Target, a putative cell division protein from Gammaproteobacteria (possibly one domain of it): MNNQGQAFTPRELANYEHLPQLFGPQRAQQQVMQQYQALSQMLRPLGFSIARLELRERGSWFLTTGAGSSGPGIELLLGRDRLVEKMRRFIAIYDKTLKEQITNIASVDLRYANGLAVGWREPAAPTTAKPAVAKN

Starting binder, a 119-residue nanobody: QVKLEESGGGLVQAGRSLRLSCAASEHLDDFLFIGWFRQAPGKERESVAVILSFENSISYADSVKGRFTISRDNAKKTLYLQMNSLKPEDTAVYYCAAIGLTGRREFSWGQGTQVTVSS

Backbone model:
């Protein structure tokens, strides 16, 4: 009676391979769905999709954007509350300063009252570029 | 693991109606995606009608639009497919399928129920 087959992706299901991954405690699953819808609407005009949205057991929200023309996905650490306000802050700073560097951004931590902190992807050498790097 | 069980299939004359049921082991609100697929003999499995909860939409295949209606009863954890104006080309095994909110994009499938539409 139950389906014992392995999870697999038949060919006709290719149209759904871009579904977001939504995680949360059982009692919060509708909350995760609602936050996804709200945050997705905010990010779509910038060309970002949401690949992953997670509410962890301790109440913190983590969001990963989808890979695309802006490069690999970026993780946003949204903390426990005020997600829409924090997302607006990200969008404002993205438009002003981060846009040109977006492919080098791995994460953005928005758990501050103001501002944000950027986690850069593995840099070859942070800020030093001189051949005289023979400092070794 | 999500368990899905279809029922309501059978032999029916063209032009008549049939309602399929899919009993789920979870509340339907807990699915990112739940819907009906079908596979006719010698053909690939295709989507028929799906509820995309993550974007608040319902999608129908063009071939069934206006004739089939997907619906759900959350209290009974049951998904329905009302199939009106059935045609012989609707003959297929019908499957219920879902993706939960566990983050994996893995379909859970039911066993399937046969629908045969005679002319």
């Amino acid at each position: 009676m139950n389906n014992q087959g392995q999870a697999f992706t038949p060919r006709e299901l290719a149209n759904y391979e871009h579904l977001p991954q939504l995680f949360g405690p059982q009692r919060a699953q509708q909350q995760v769905m609602q936050q996804y819808q709200a945050l997705s609407q905010m990010l779509r005009p910038l060309g970002f999709s949401i690949a992953r949205l997670e509410l962890r057991e301790r109440g913190s929200w983590f969001l990963t954007t989808g890979a695309g023309s802006s490069g690999p996905g970026i993780e946003l650490l949204l903390g426990r509350d005020r997600l829409v306000e924090k997302m607006r802050r990200f969008i404002a700073i993205y438009d002003k300063t981060l846009k040109e560097q977006i492919t080098n951004i791995a994460s953005v931590d928005l758990r501050y009252a103001n501002g944000l902190a950027v986690g850069w992807r593995e840099p070859a050498a942070p800020t030093t570029a001189k051949p005289a790097v023979a400092k070794n | 693991q999500v368990k899905l069980e279809e029922s309501g299939g059978g032999l029916v004359q063209a032009g008549r109606s049939l309602r399929l049921s899919c009993a789920a082991s979870e509340h339907l609100d807990d699915f990112l995606f739940i819907g009906w697929f079908r596979q006719a003999p010698g053909k690939e499995r295709e989507s028929v009608a799906v509820i995309l909860s993550f974007e608040n939409s319902i999608s129908y295949a063009d071939s069934v639009k206006g004739r089939f209606t997907i619906s759900r009863d959350n209290a009974k954890k049951t998904l329905y497919l009302q199939m009106n104006s059935l045609k012989p080309e609707d003959t297929a095994v019908y499957y219920c399928a879902a993706i939960g909110l566990t983050g994996r994009r893995e379909f859970s499938w039911g066993q399937g129920t046969q629908v045969t539409v005679s002319s």

The site on the target comprised helical residues E12, N15, Y16, Q29, Q30, V32, M33, Y36 and Q37, the strand Q21–F23, and loop residues N3, Q4, Q6–T9, L19, P20 and G24. Numbering runs sequentially along each chain, without an antibody scheme. All structures and binding effects here were computed, and none was measured in a laboratory.

The starting nanobody, which could not be placed reliably on the target, was the first working design. Each mutant was built from the working design of the time and compared with it.

## Mutant 1: F31→H/E55→R

Combining F31→H in CDR1 with E55→R in CDR2 reduced predicted binding, and the pair was dropped. One made an aromatic side chain more polar and the other reversed a charge. Neither design had a dependable binding mode, so contacts could not explain the loss.

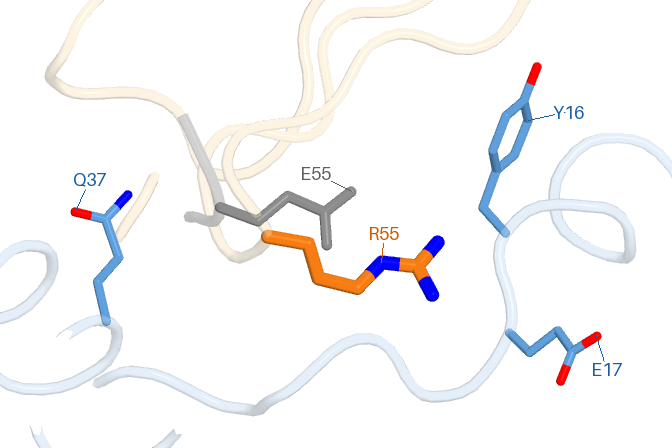
E55→R with target Y16, E17 and Q37, showing the old side chain in gray, the new one in orange and target residues in blue. These views use one predicted model apiece and draw its polar contacts as dashes; the discussion ignores those that don't recur across predictions.

## Mutant 2: F54→W

F54→W in CDR2 scored below the starting design and was not kept. The larger ring left the nanobody's placement uncertain, with no reliable contacts to interpret.

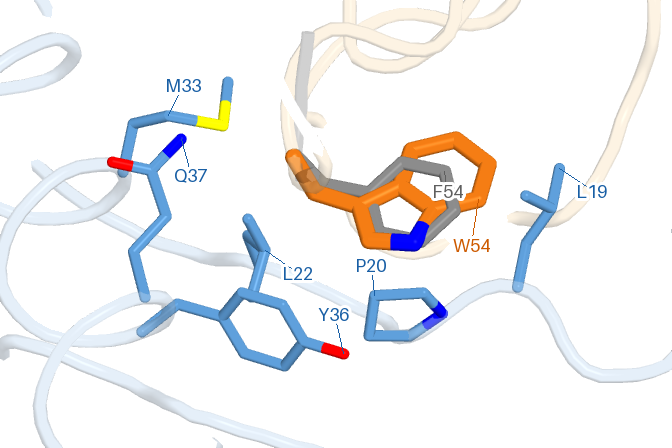
F54→W with target L19, P20, L22, M33, Y36 and Q37.

## Mutant 3: D29→L

With D29→L in CDR1, predicted binding improved, and this became the working design. The nanobody now had a credible pose, in which the leucine rested against target Q30. Replacing a carboxylate with a nonpolar side chain may have made it easier to bring this loop against the helix.

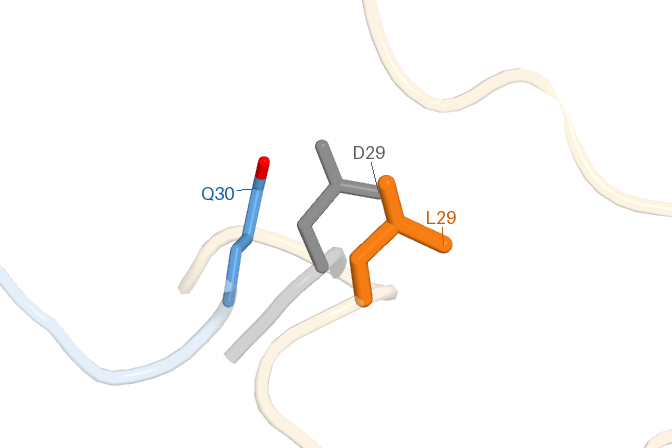
D29→L with target Q30.

## Mutant 4: F33→Y/L52→M/F54→Y

F33→Y in CDR1 with L52→M and F54→Y in CDR2 gave a predicted loss and was discarded. Binder F33 had lain against target L13 and Y16, binder L52 against target Y16, and binder F54 against target L19, P20 and Y36. The mutant lost its defined pose. New hydroxyls may have suited these largely nonpolar surfaces poorly, but no single substitution could be blamed.

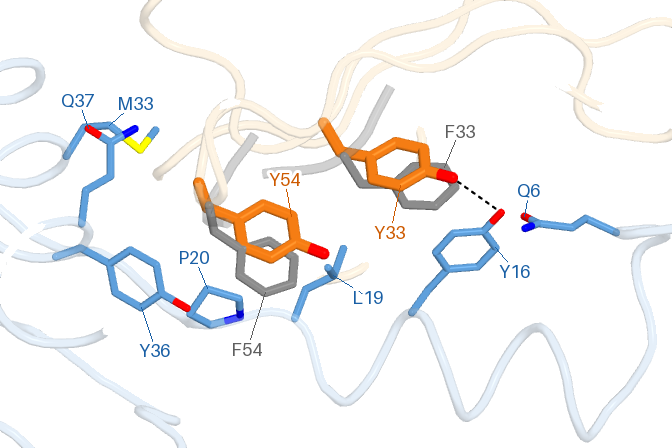
F54→Y and F33→Y with target Q6, Y16, L19, P20, M33, Y36 and Q37.

## Mutant 5: L32→Y/N56→Y/G103→W

The mutant carrying L32→Y in CDR1, N56→Y in CDR2 and G103→W in CDR3 scored far below the working design and was dropped. Binder L32 had contacted target P20 and L22, and binder N56 had grazed target Q37. The backbone of binder G103 had hydrogen-bonded to target Q21 and to the backbone of target L22. With the added aromatic rings, no reliable placement remained. Crowding was a plausible cause, particularly where glycine had allowed a close approach to the strand.

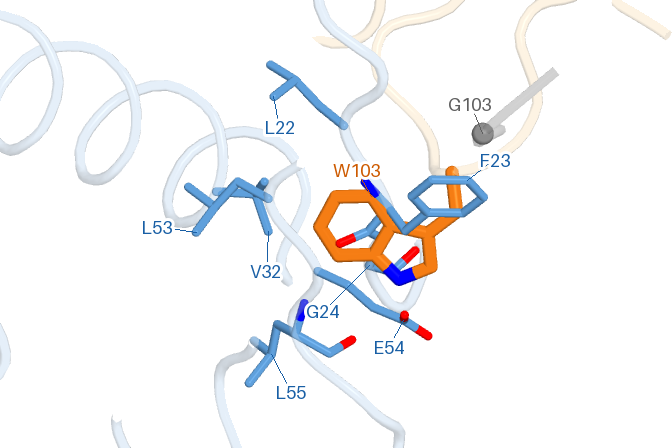
G103→W laid onto the earlier design's pose, with target L22, F23, G24, V32, L53, E54 and L55.

## Mutant 6: D30→N/L101→I/T102→N

D30→N in CDR1 with L101→I and T102→N in CDR3 produced a predicted gain, and all were carried forward. Binder I101 kept the leucine's contacts with target L22, Q29 and M33 and added F23. Where binder T102 had only brushed target L22 and F23, the asparagine paired backbone to backbone with L22 and hydrogen-bonded to the G24 backbone.

Binder position 30 went from resting on target Q29 to light contact with Q26, Q29 and Q30, and binder G103 lost its bond to target Q21. A better fit of CDR3 along the strand seemed the likeliest explanation, though this mutant did not separate the substitutions.

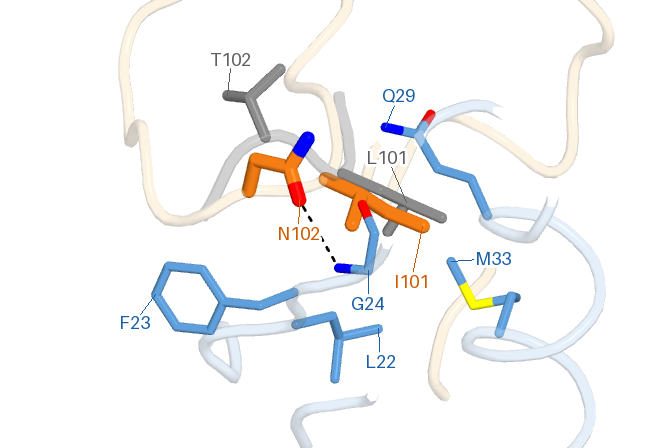
L101→I and T102→N with target L22, F23, G24, Q29 and M33.

## Mutant 7: L29→W/G103→S

Predicted binding was essentially unchanged by L29→W in CDR1 with G103→S in CDR3, so the working design stayed. The tryptophan leaned on target Q30, whereas the leucine had by now only skimmed Q30 and M33. The serine lacked even the glycine's faint contacts with target Q21–F23. Binder L32 and R105 gained packing with target M33 and Q21, respectively, while binder V50 and F107 lost it with target Y16 and P10. These changes may have canceled out.

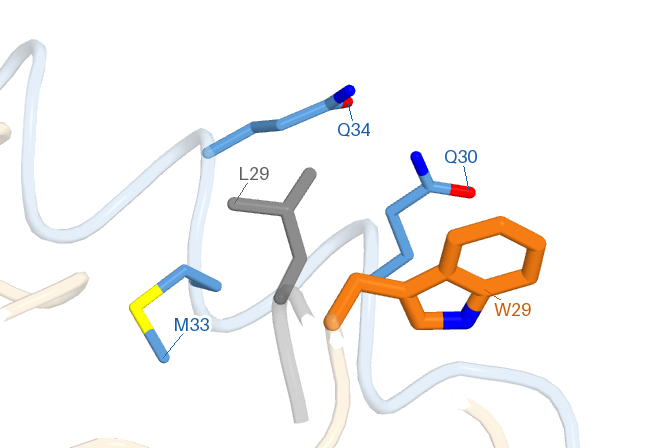
L29→W with target Q30, M33 and Q34.

## Mutant 8: L32→I

The L32→I mutant, altered in CDR1, was predicted to bind more tightly and became the working design. The leucine had contacted target L22, and the isoleucine reached both L22 and M33. Binder F33 also picked up target L19 and binder R105 target Q21, although binder F107 left target P10. Since the isomers have the same size, the gain probably came from a branching pattern better matched to this hydrophobic patch.

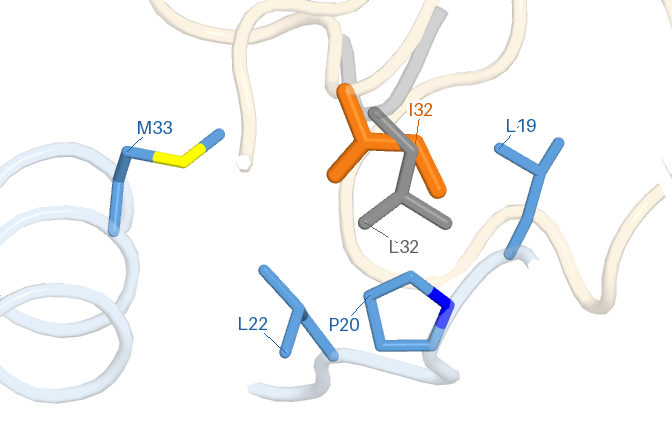
L32→I with target L19, P20, L22 and M33.

## Mutant 9: N30→Y/L52→E

A large predicted loss followed N30→Y in CDR1 with L52→E in CDR2, and neither was kept. Binder N30 had lain against target Q29 and hydrogen-bonded to it, while binder L52 had rested on target Y16. The mutant could no longer be positioned with confidence. Either a bulky ring beside target Q29 or a negative charge beside target Y16 could have been responsible.

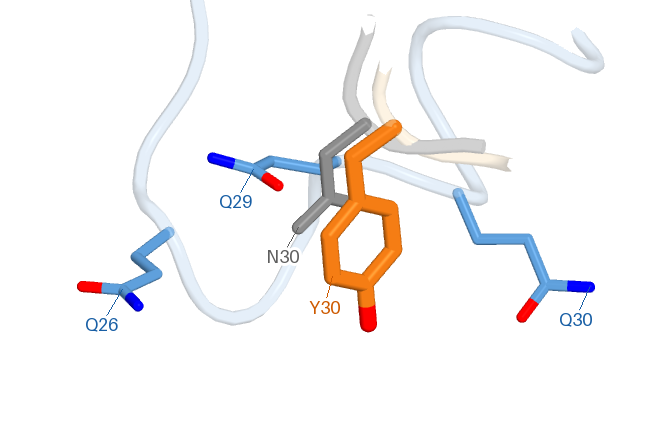
N30→Y with target Q26, Q29 and Q30.

## Mutant 10: N102→D

N102→D in CDR3 reduced predicted binding and was set aside. The aspartate preserved the backbone pairing with target L22 but lost the asparagine's packing with F23 and hydrogen bond to the G24 backbone. An amide can donate a hydrogen bond to a backbone carbonyl and a carboxylate cannot, which may explain the difference. Gains elsewhere did not compensate: binder I101 reached target V32, and the backbones of binder I101 and G103 bonded to target Q29 and Q21, respectively.

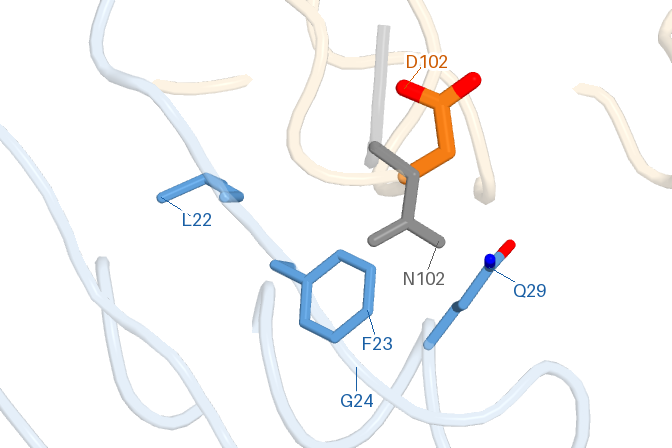
N102→D with target L22, F23, G24 and Q29.

## Mutant 11: N102→S

At the same CDR3 position, N102→S scored below the working design, and asparagine was retained. The serine made only glancing contact with target L22 and F23, without the backbone bonds to L22 and G24. Binder N30 lost its hydrogen bond to target Q29, while binder F107 gained contact with target F8. Serine resembled the original threonine here, suggesting that a short hydroxyl side chain lacked the amide's reach.

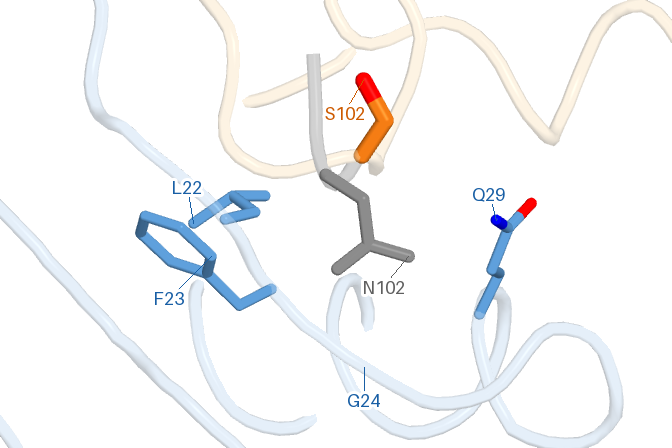
N102→S with target L22, F23, G24 and Q29.

## Mutant 12: R105→N

R105→N in CDR3 improved predicted binding and joined the working design. Both residues hydrogen-bonded to the backbone of target L19, but the arginine lay against target Q21 and the asparagine against L19 itself. That bond evidently did not need a positive charge. A shorter side chain may have had less flexibility to give up on binding, though the contacts alone did not clearly explain the gain.

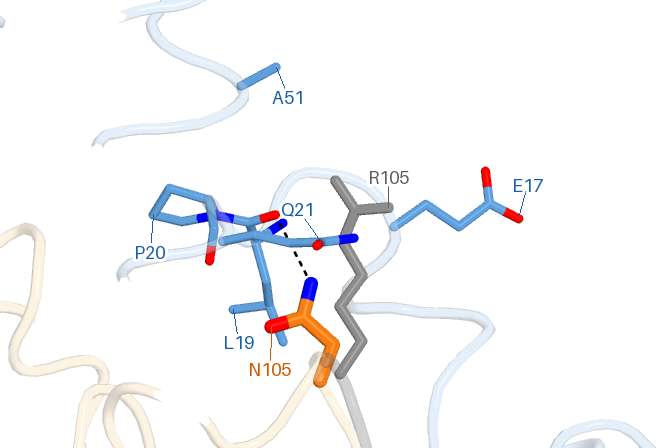
R105→N with target E17, L19, P20, Q21 and A51.

## Mutant 13: I101→T

With I101→T in CDR3, the nanobody was predicted to bind much more weakly, and the substitution was rejected. The isoleucine had nestled among target L22, F23, Q29 and M33. The threonine kept only the L22 packing and hydrogen-bonded to Q29.

The loop's hydrogen bonds also rearranged. Binder N102 lost those to target L22 and G24, while binder G103 bonded to target Q21 and L22, and binder N105 to the target P20 backbone. The new polar contacts apparently could not replace a hydrophobic anchor.

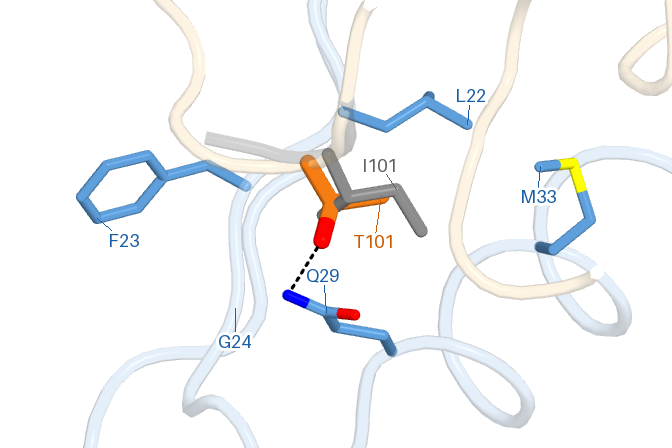
I101→T with target L22, F23, G24, Q29 and M33.

## Mutant 14: I101→L

Restoring the original CDR3 residue with I101→L gave a predicted loss, so isoleucine stayed. The leucine contacted target L22, Q29 and V32 but missed F23 and M33. This isolated one substitution from mutant 6, in a later background, and suggested that shape mattered as well as hydrophobicity. Of the residues tried here, only isoleucine packed with target F23.

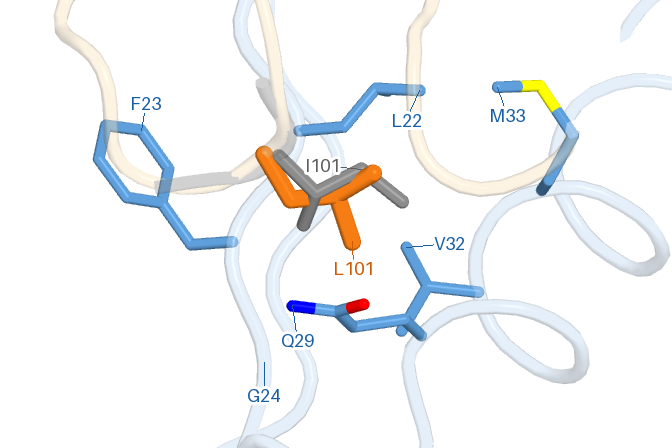
I101→L with target L22, F23, G24, Q29, V32 and M33.

## Mutant 15: N30→H

N30→H in CDR1 scored about level with the working design and was not adopted. The histidine reproduced the asparagine's packing and hydrogen bond with target Q29, consistent with both offering similar polar groups. Elsewhere, binder I101 gained contact with target V32, and binder S47 lost its hydrogen bond to target Y16.

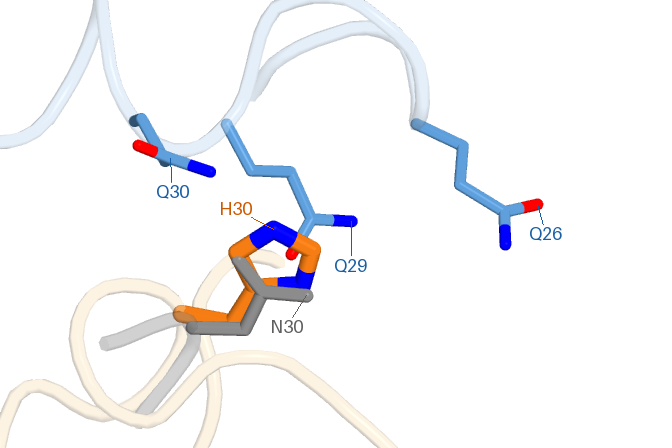
N30→H with target Q26, Q29 and Q30.

## Mutant 16: F33→L/L52→R

Pairing F33→L in CDR1 with L52→R in CDR2 improved predicted binding, and this mutant became the working design. Both old residues had rested on target Y16. Binder L33 kept that contact and added target L19, while binder R52 instead hydrogen-bonded to the backbone of target N15.

The pose shifted, bringing binder framework residue F37 against target F8 and Y16, and binder R45 against target Q6. Binder E44 lost a salt bridge with target R11, and binder F107 lost contact with target L13. The gain may have reflected this broader resettling and could not be assigned to either substitution alone.

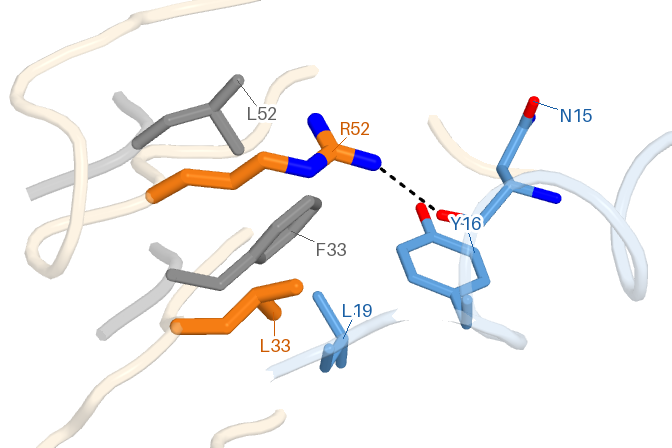
F33→L and L52→R with target N15, Y16 and L19.

## Mutant 17: N30→R/I32→V/I99→V

N30→R and I32→V in CDR1, with I99→V in CDR3, sharply reduced predicted binding and were discarded. Binder R30 kept the hydrogen bond to target Q29 but not the packing. Binder I32 had spanned target L19, L22 and M33, whereas the valine met only P20. Binder position 99 went from grazing target L19 to firmer contact.

Binder F54 moved from target L19 toward L22 and M33, and binder S47 and S53 lost hydrogen bonds to target Y16 and Q37, respectively. Underfilling the hydrophobic patch at binder position 32 was a plausible cause, but it was not tested alone.

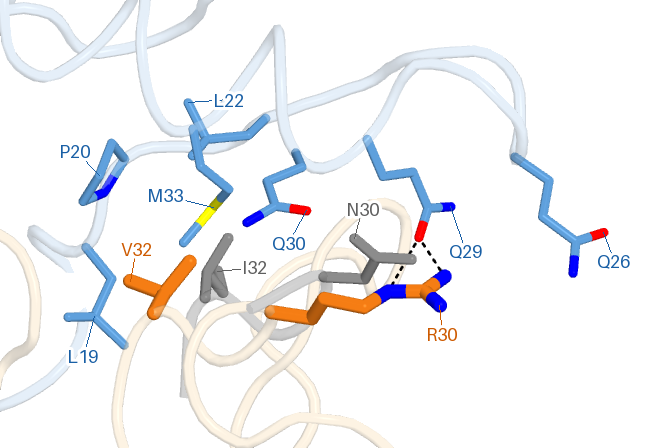
I32→V and N30→R with target L19, P20, L22, Q26, Q29, Q30 and M33.

## Final design

The best design overall was mutant 16, carrying D29→L/D30→N/L32→I/F33→L/L52→R/L101→I/T102→N/R105→N. It scored far above the start and had a confidently modelled interface.

Final sequence: QVKLEESGGGLVQAGRSLRLSCAASEHLLNFILIGWFRQAPGKERESVAVIRSFENSISYADSVKGRFTISRDNAKKTLYLQMNSLKPEDTAVYYCAAIGINGRNEFSWGQGTQVTVSS

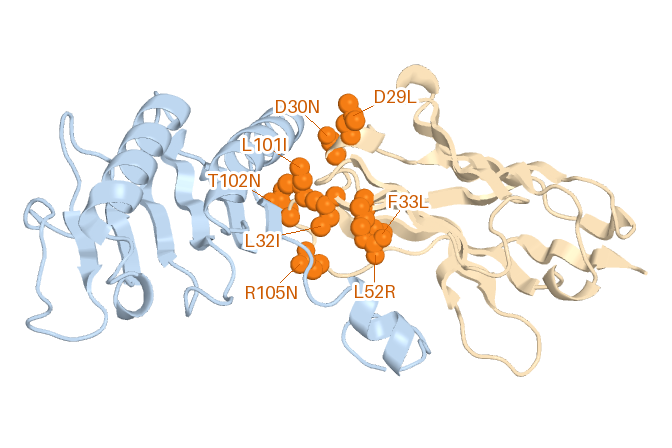
The final complex, with the target in pale blue, the binder in pale orange and side chains that differ from the start as orange spheres.

## What the predictions favored

The predictions favored close hydrophobic packing on target L19, L22, F23 and M33, best supplied by isoleucine at binder positions 32 and 101. Binder F54 covered target L19, P20 and Y36, and binder L33 met target Y16 and L19. Binder aromatics F37, F107 and W109 gathered around target F8, although they were never varied.

The favored polar residues bonded to the target's backbone: binder N102 to L22 and G24, binder N105 to L19, and binder R52, introduced together with L33, to N15. Asparagine or histidine suited binder position 30 beside target Q29, and leucine was preferred to aspartate at binder position 29. Binder E44, R45, S47 and S53 added untested hydrogen bonds, while binder E46 remained close to the like charge of target E12.

The predictions argued against threonine or leucine at binder position 101, and aspartate or serine at 102. Valine or tyrosine at 32, glutamate at 52, tyrosine or arginine at 30 and tryptophan at 103 were also suspect, but appeared only in combinations. Overall, well-fitted nonpolar side chains with polar groups able to reach the target's backbone fared better than added aromatic bulk.